The target is a bacterial DUF3010 family protein.

Target sequence: MIVCGMEMAASESRLVLLSGNKSDFHHLDVKPRKIKIADDENAEEVRAFRDSLFAFLRAKNVDMVAIKKRGKKGEYAGGPIGFKLEAIAQLYEECPVSLIAAQTITVNINRHAPEIPDTLLKYQYAAFQTAFTVLP

Starting nanobody, numbered sequentially along the chain: QVQLQESGGGLVQAGGSLRLSCVASGRIPISSWMVWFRQAPGKERKFVAAIRLGRTTYAESVKGRFTISRDNAKNTVHLQMNSLKPEDTAVYYCHSLDDSTADQYWGKGTQVTVSS

Co-folded model of the target and the binder:
Amino acid sequence: MIVCGMEMAASESRLVLLSGNKSDFHHLDVKPRKIKIADDENAEEVRAFRDSLFAFLRAKNVDMVAIKKRGKKGEYAGGPIGFKLEAIAQLYEECPVSLIAAQTITVNINRHAPEIPDTLLKYQYAAFQTAFTVLP
Amino acid sequence: QVQLQESGGGLVQAGGSLRLSCVASGRIPISSWMVWFRQAPGKERKFVAAIRLGRTTYAESVKGRFTISRDNAKNTVHLQMNSLKPEDTAVYYCHSLDDSTADQYWGKGTQVTVSS
Repeated sequence: MIVCGMEMAASESRLVLLSGNKSDFHHLDVKPRKIKIADDENAEEVRAFRDSLFAFLRAKNVDMVAIKKRGKKGEYAGGPIGFKLEAIAQLYEECPVSLIAAQTITVNINRHAPEIPDTLLKYQYAAFQTAFTVLP
Repeated sequence: QVQLQESGGGLVQAGGSLRLSCVASGRIPISSWMVWFRQAPGKERKFVAAIRLGRTTYAESVKGRFTISRDNAKNTVHLQMNSLKPEDTAVYYCHSLDDSTADQYWGKGTQVTVSS
């Protein structure tokens, strides 16, 4: 079972692939580690982002996508581009796509305290934590 | 405590049909994902089909042949498998995920064997 964790930040989707379970997981260190949208107000660039993301998910045989949910209101509300990327990812029809609340991720990480793989870059840590949260 | 119990597996010839059932023995929120996975011998567990709030998702390899459905009143999920192929041979697992809490449950699996 391969889980793809995602964090939508700025103009990019940050990606981590995990296999296994919470007690015995493996980071699949694959490229790309992130996919950017060049111009979210250009329909061809929106399609290019979608096609790149969906091709990645298919090529890596992803069984489940978990996206760190962005706040819509309040002090920590997400930016508008991130919500566009989130919506595009939700259009993927070849496995479940779940939005996971930040508080749920935090509780899960505190409970299990997983070792962060040394193959991860720091900007991937939130995507890692999100993928770990939905691992068996 | 929630337990998931699969049934309906067995031996069938290629081109045949089977209907799997998964019964939950406790509360599963109606907004939870209900998912079928399968594991072929020597392979990793792979996604097959999922349902959440009436929306269905299928792996490309089973689209048009398999149908997932959910009966909330009976706390049951079904997988109707038509036009079965030898490559569908696997243990089929029922799974639930509540993405608001990350609560997860797995069944013990049911064997499906498709002979040529």

All structures and effects described here were computed by comparing predicted complexes, and none was measured.

## Variant 1: L97G

The starting nanobody served as the first baseline, the best design so far. Its Leu97, in CDR3, packed against target Met64 and Val134. With L97G, predicted affinity fell sharply, and the variant could not be placed on the target with confidence. Glycine has no side chain to cover these hydrophobic residues, and it may also have loosened the loop.

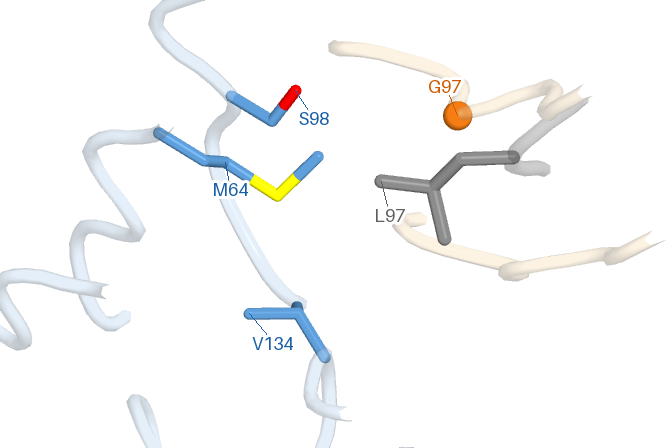
L97G beside target Met64, Ser98 and Val134, with the old side chain in gray, the new residue in orange and the target in blue. These views use one predicted model apiece and draw its polar contacts as dashes; the text follows the consensus of the predictions, so the two can differ.

## Variant 2: Y58T

Binder Tyr58, in CDR2, only grazed target Glu93 and Glu94. Neither the baseline nor Y58T emerged as the better predicted binder, so tyrosine stayed. Threonine brushed the same glutamates, suggesting that the aromatic ring had contributed little.

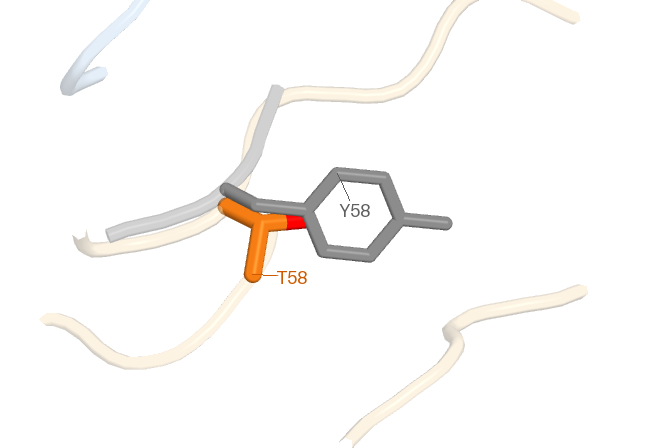
Close-up of Y58T, with no target residue near enough to be drawn.

## Variant 3: W33Y

Binder Trp33, in CDR1, rested against target Pro96 and hydrogen-bonded to Ser98. Modelled binding of the W33Y variant was weaker than that of the baseline. Tyrosine packed against Pro96 and Val97 and bonded to the Val97 backbone, but the Ser98 bond disappeared, as did the contact between binder Leu97 and target Met64. Tryptophan probably offered a better combination of ring surface and donor position.

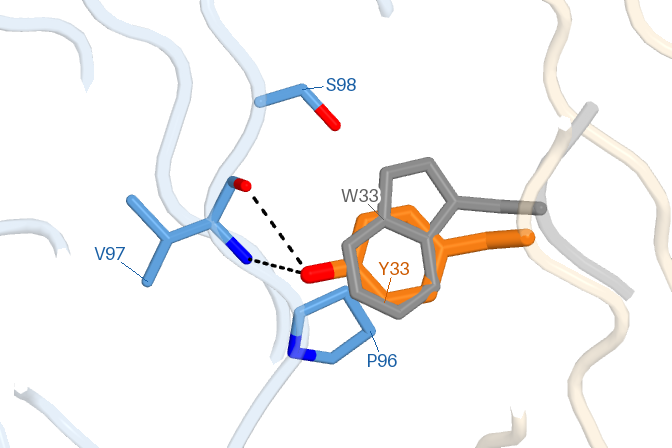
W33Y with target Pro96, Val97 and Ser98.

## Variant 4: V35F

Binder Val35, in CDR1, made only glancing contact with target Pro96. The computed effect of V35F was strongly unfavorable, and no reliable binding pose emerged. A light contact need not mean spare room: the phenyl ring probably crowded either the target or neighboring binder side chains.

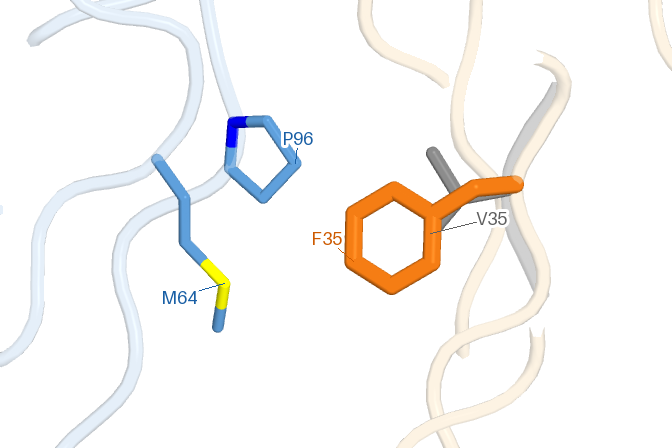
V35F with target Met64 and Pro96.

## Variant 5: T101I

Binder Thr101, in CDR3, lay at the edge of contact with target Thr104. T101I was predicted to make the nanobody bind less well. Isoleucine remained just as peripheral. Elsewhere, binder Phe37 gained packing against target Met64, while binder Gln104 gained packing against Val134 and a bond to the Thr133 backbone. These contacts did not explain the decline.

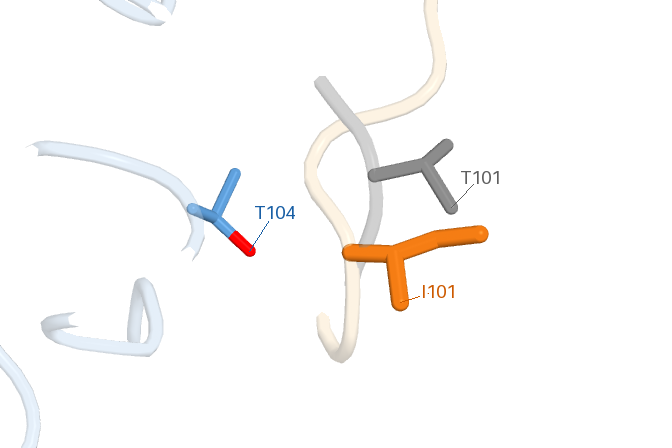
T101I with target Thr104.

## Variant 6: D99E

Binder Asp99, in CDR3, packed against Ser98 on a target strand. With D99E, predicted affinity improved, and this variant became the baseline. Glutamate kept the packing and added a hydrogen bond to Ser98. Since the charge was unchanged, the likely advantage was reach, with the extra methylene group bringing the carboxylate into bonding position.

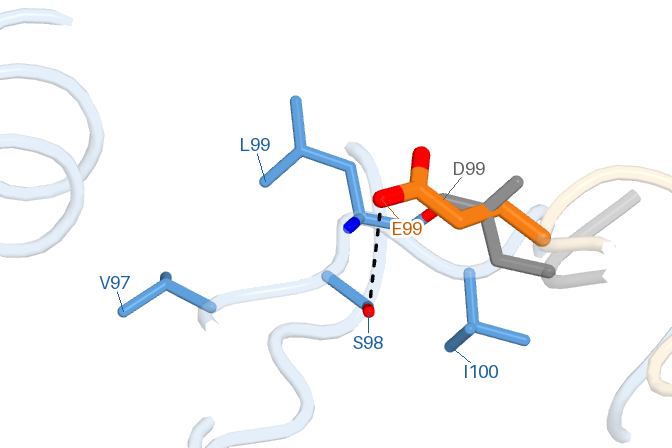
D99E with target Val97, Ser98, Leu99 and Ile100.

## Variant 7: A50V

Binder Ala50, in CDR2, packed against target Pro96. Between the baseline and A50V, the baseline was by far the better predicted binder. The model found no dependable pose for the variant. Alanine's methyl group probably filled the space beside the proline already, leaving no room for a branched side chain.

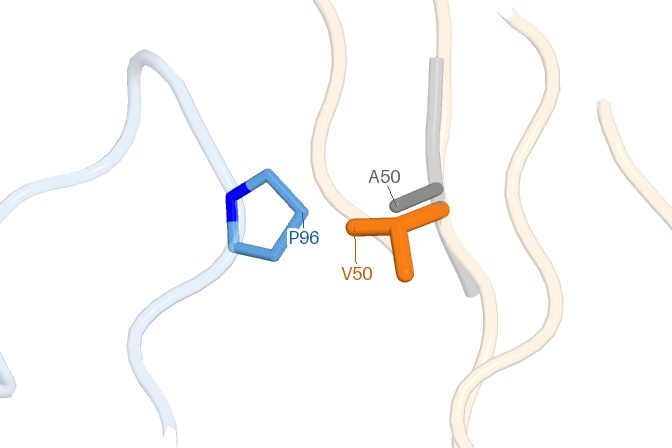
A50V with target Pro96.

## Variant 8: L97F

In the D99E baseline, binder Leu97 packed only against target Met64. Modelled binding of the L97F variant was stronger, and it became the baseline, carrying both substitutions forward. Phenylalanine reached Met64, Ile100 and Val134 together. Its broad ring apparently covered this hydrophobic patch more completely than leucine could.

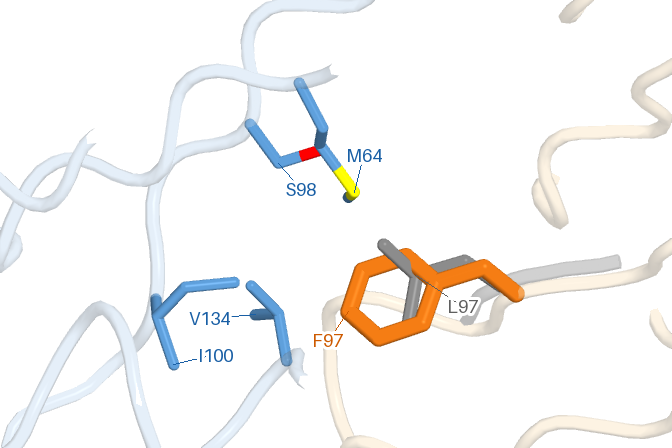
L97F with target Met64, Ser98, Ile100 and Val134.

## Variant 9: Q104F

Binder Gln104, in CDR3, hydrogen-bonded to the backbone of target Val134 and Leu135. The computed effect of Q104F was highly unfavorable. Phenylalanine packed against Val134 but lost the backbone bonds, and a new bond from binder Glu99 to the backbone of target Leu99 did not compensate. Although valine and leucine are hydrophobic, their exposed backbone probably needed a polar partner.

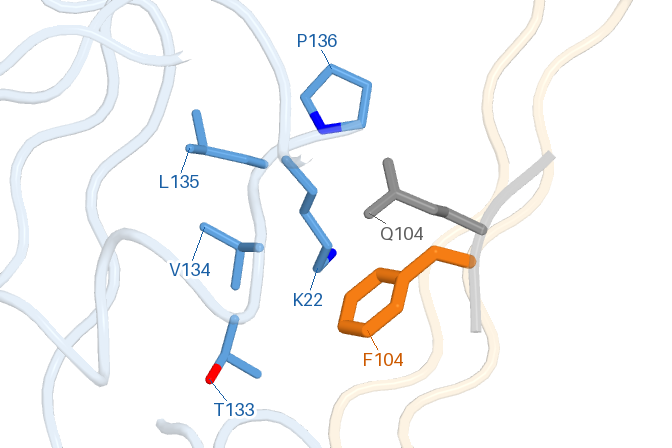
Q104F with target Lys22, Thr133, Val134, Leu135 and Pro136.

## Variant 10: A59S

Binder Ala59, in CDR2, scarcely reached target Glu94. A59S was predicted to leave binding essentially unchanged, and alanine was retained. Serine made the same marginal contact, its hydroxyl apparently finding no useful partner on the target.

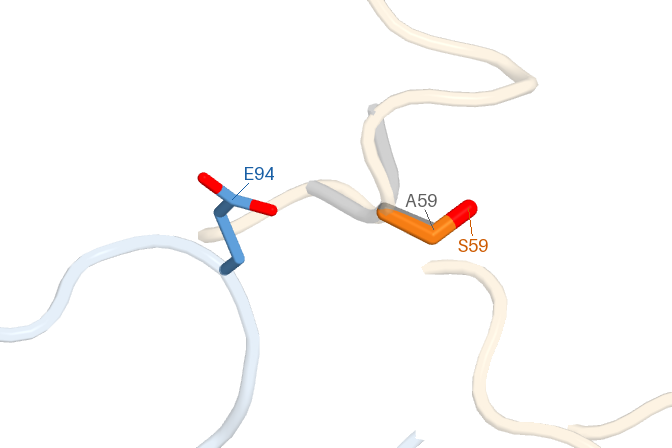
A59S with target Glu94.

## Variant 11: Q104Y

Tyrosine next replaced binder Gln104, the partner of the target backbone at Val134 and Leu135. With Q104Y, predicted affinity dropped steeply. The ring packed against target Pro136, and the backbone bonds were again lost. A polar group alone was evidently insufficient: a hydroxyl at the tip of a rigid ring probably could not reproduce the geometry of glutamine's flexible amide.

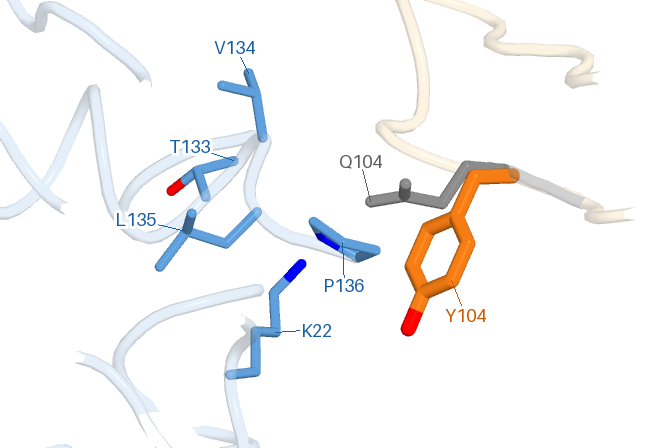
Q104Y with target Lys22, Thr133, Val134, Leu135 and Pro136.

## Variant 12: E99N

Binder Glu99 both packed against and hydrogen-bonded to target Ser98. Of the baseline and E99N, the baseline was the better predicted binder. Asparagine kept a hydrogen bond but lost the packing, the reverse of aspartate. Only the longer glutamate managed both, which suggested that length mattered, although the loss of charge may also have contributed here.

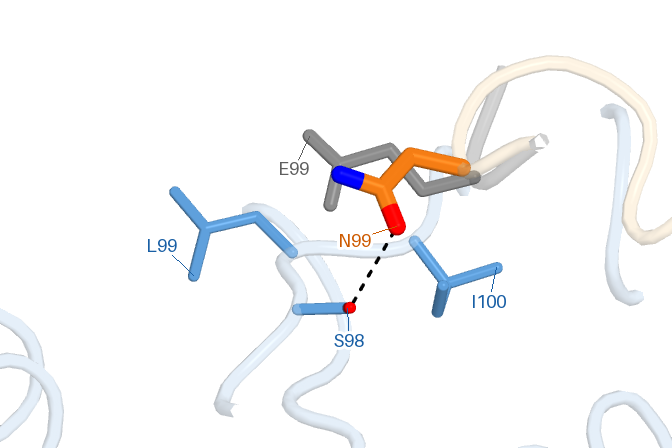
E99N with target Ser98, Leu99 and Ile100.

## Variant 13: S31N

Binder Ser31, in CDR1, had no persistent contact with the target. Modelled binding of the S31N variant was on par with the baseline, which was kept. Asparagine also failed to engage the target, as might be expected of a position outside the interface.

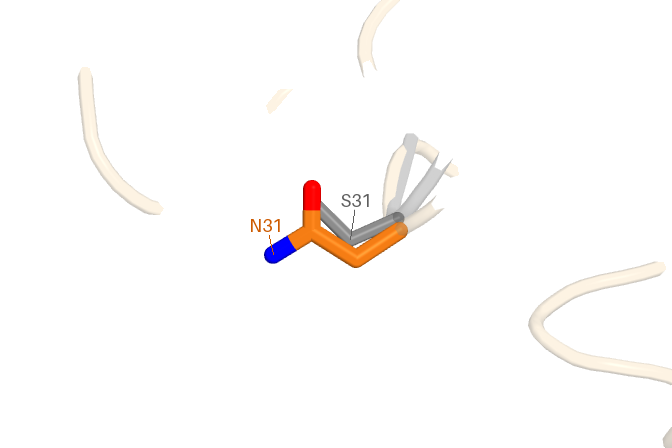
Close-up of S31N, with no target residue within drawing range.

## Variant 14: F97A

Binder Phe97 lay against target Met64, Ile100 and Val134. The computed effect of F97A was severely unfavorable. Alanine held no lasting contact with the target, and binder Glu99 lost its packing against Ser98. Binder Phe37 gained contact with Met64, but this apparently could not replace the ring. A methyl group was probably too short to reach the patch.

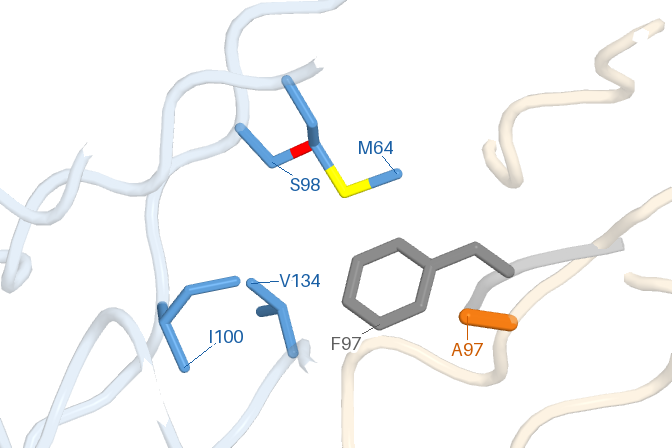
F97A with target Met64, Ser98, Ile100 and Val134.

## Variant 15: F97S

Serine was then placed at binder position 97, where phenylalanine had covered target Met64, Ile100 and Val134. F97S was predicted to make the nanobody bind much less well. Serine formed no stable target contact, and binder Gln104 lost its bond to the Leu135 backbone, although binder Val35 now packed against Pro96. Together with glycine and alanine, this result pointed to a need for hydrophobic bulk, which may also have steadied neighboring CDR3 contacts.

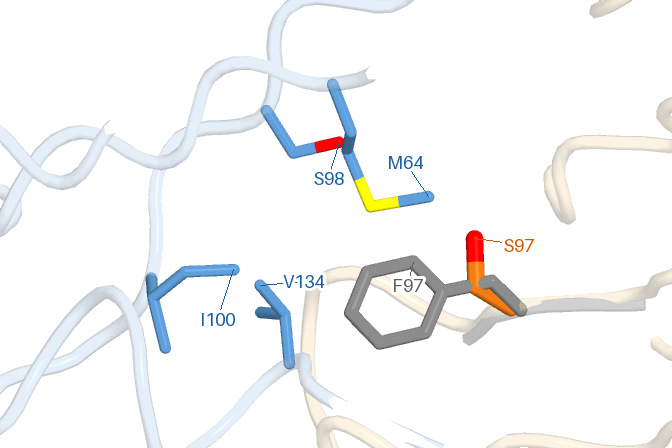
F97S with target Met64, Ser98, Ile100 and Val134.

## The resulting design

The best design overall was L97F+D99E. It had a confidently modelled interface and was predicted to bind far better than the starting nanobody.

Final sequence: QVQLQESGGGLVQAGGSLRLSCVASGRIPISSWMVWFRQAPGKERKFVAAIRLGRTTYAESVKGRFTISRDNAKNTVHLQMNSLKPEDTAVYYCHSFDESTADQYWGKGTQVTVSS

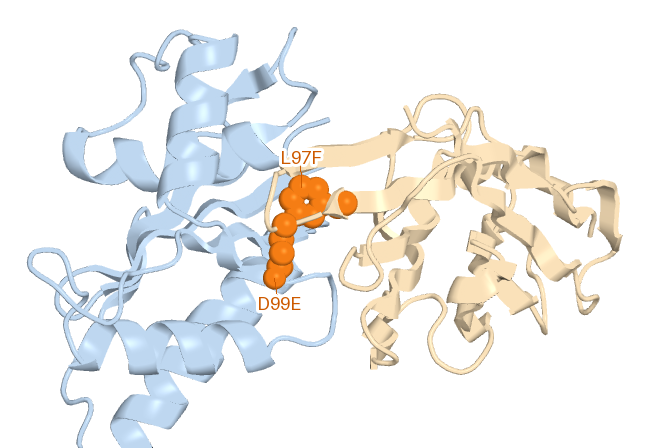
The final complex, with the target in pale blue, the binder in pale orange and the L97F+D99E side chains as orange spheres.

## What the target asked of a binder

The predictions favored three features in CDR3. Position 97 needed a large hydrophobic side chain against target Met64, Ile100 and Val134, with phenylalanine the best of those tried. Position 99 favored glutamate, which could both pack against and bond to target Ser98. Position 104 favored glutamine for bonding to the target backbone at Val134 and Leu135. Around target Pro96, the preferred arrangement was binder Trp33, which also bonded to Ser98, with small side chains at positions 35 and 50.

The framework supplied much of the remaining modelled interface, though it was never varied. Binder Phe37, Arg45 and Trp106 met target Met1, with Trp106 also reaching Pro136. Binder Lys46 formed a salt bridge with target Asp63, and binder Phe47 packed against Asp63 and Glu94 through Pro96. From the loops, binder Thr57 lay against target Glu93 through Cys95, and the Ser100 backbone bonded to target Thr104.

The predictions argued against small residues at binder position 97, shorter side chains at 99, aromatic rings at 104, added bulk at 35 or 50, tyrosine at 33 and isoleucine at 101. The substitutions tried at the peripheral positions 31, 58 and 59 made little predicted difference.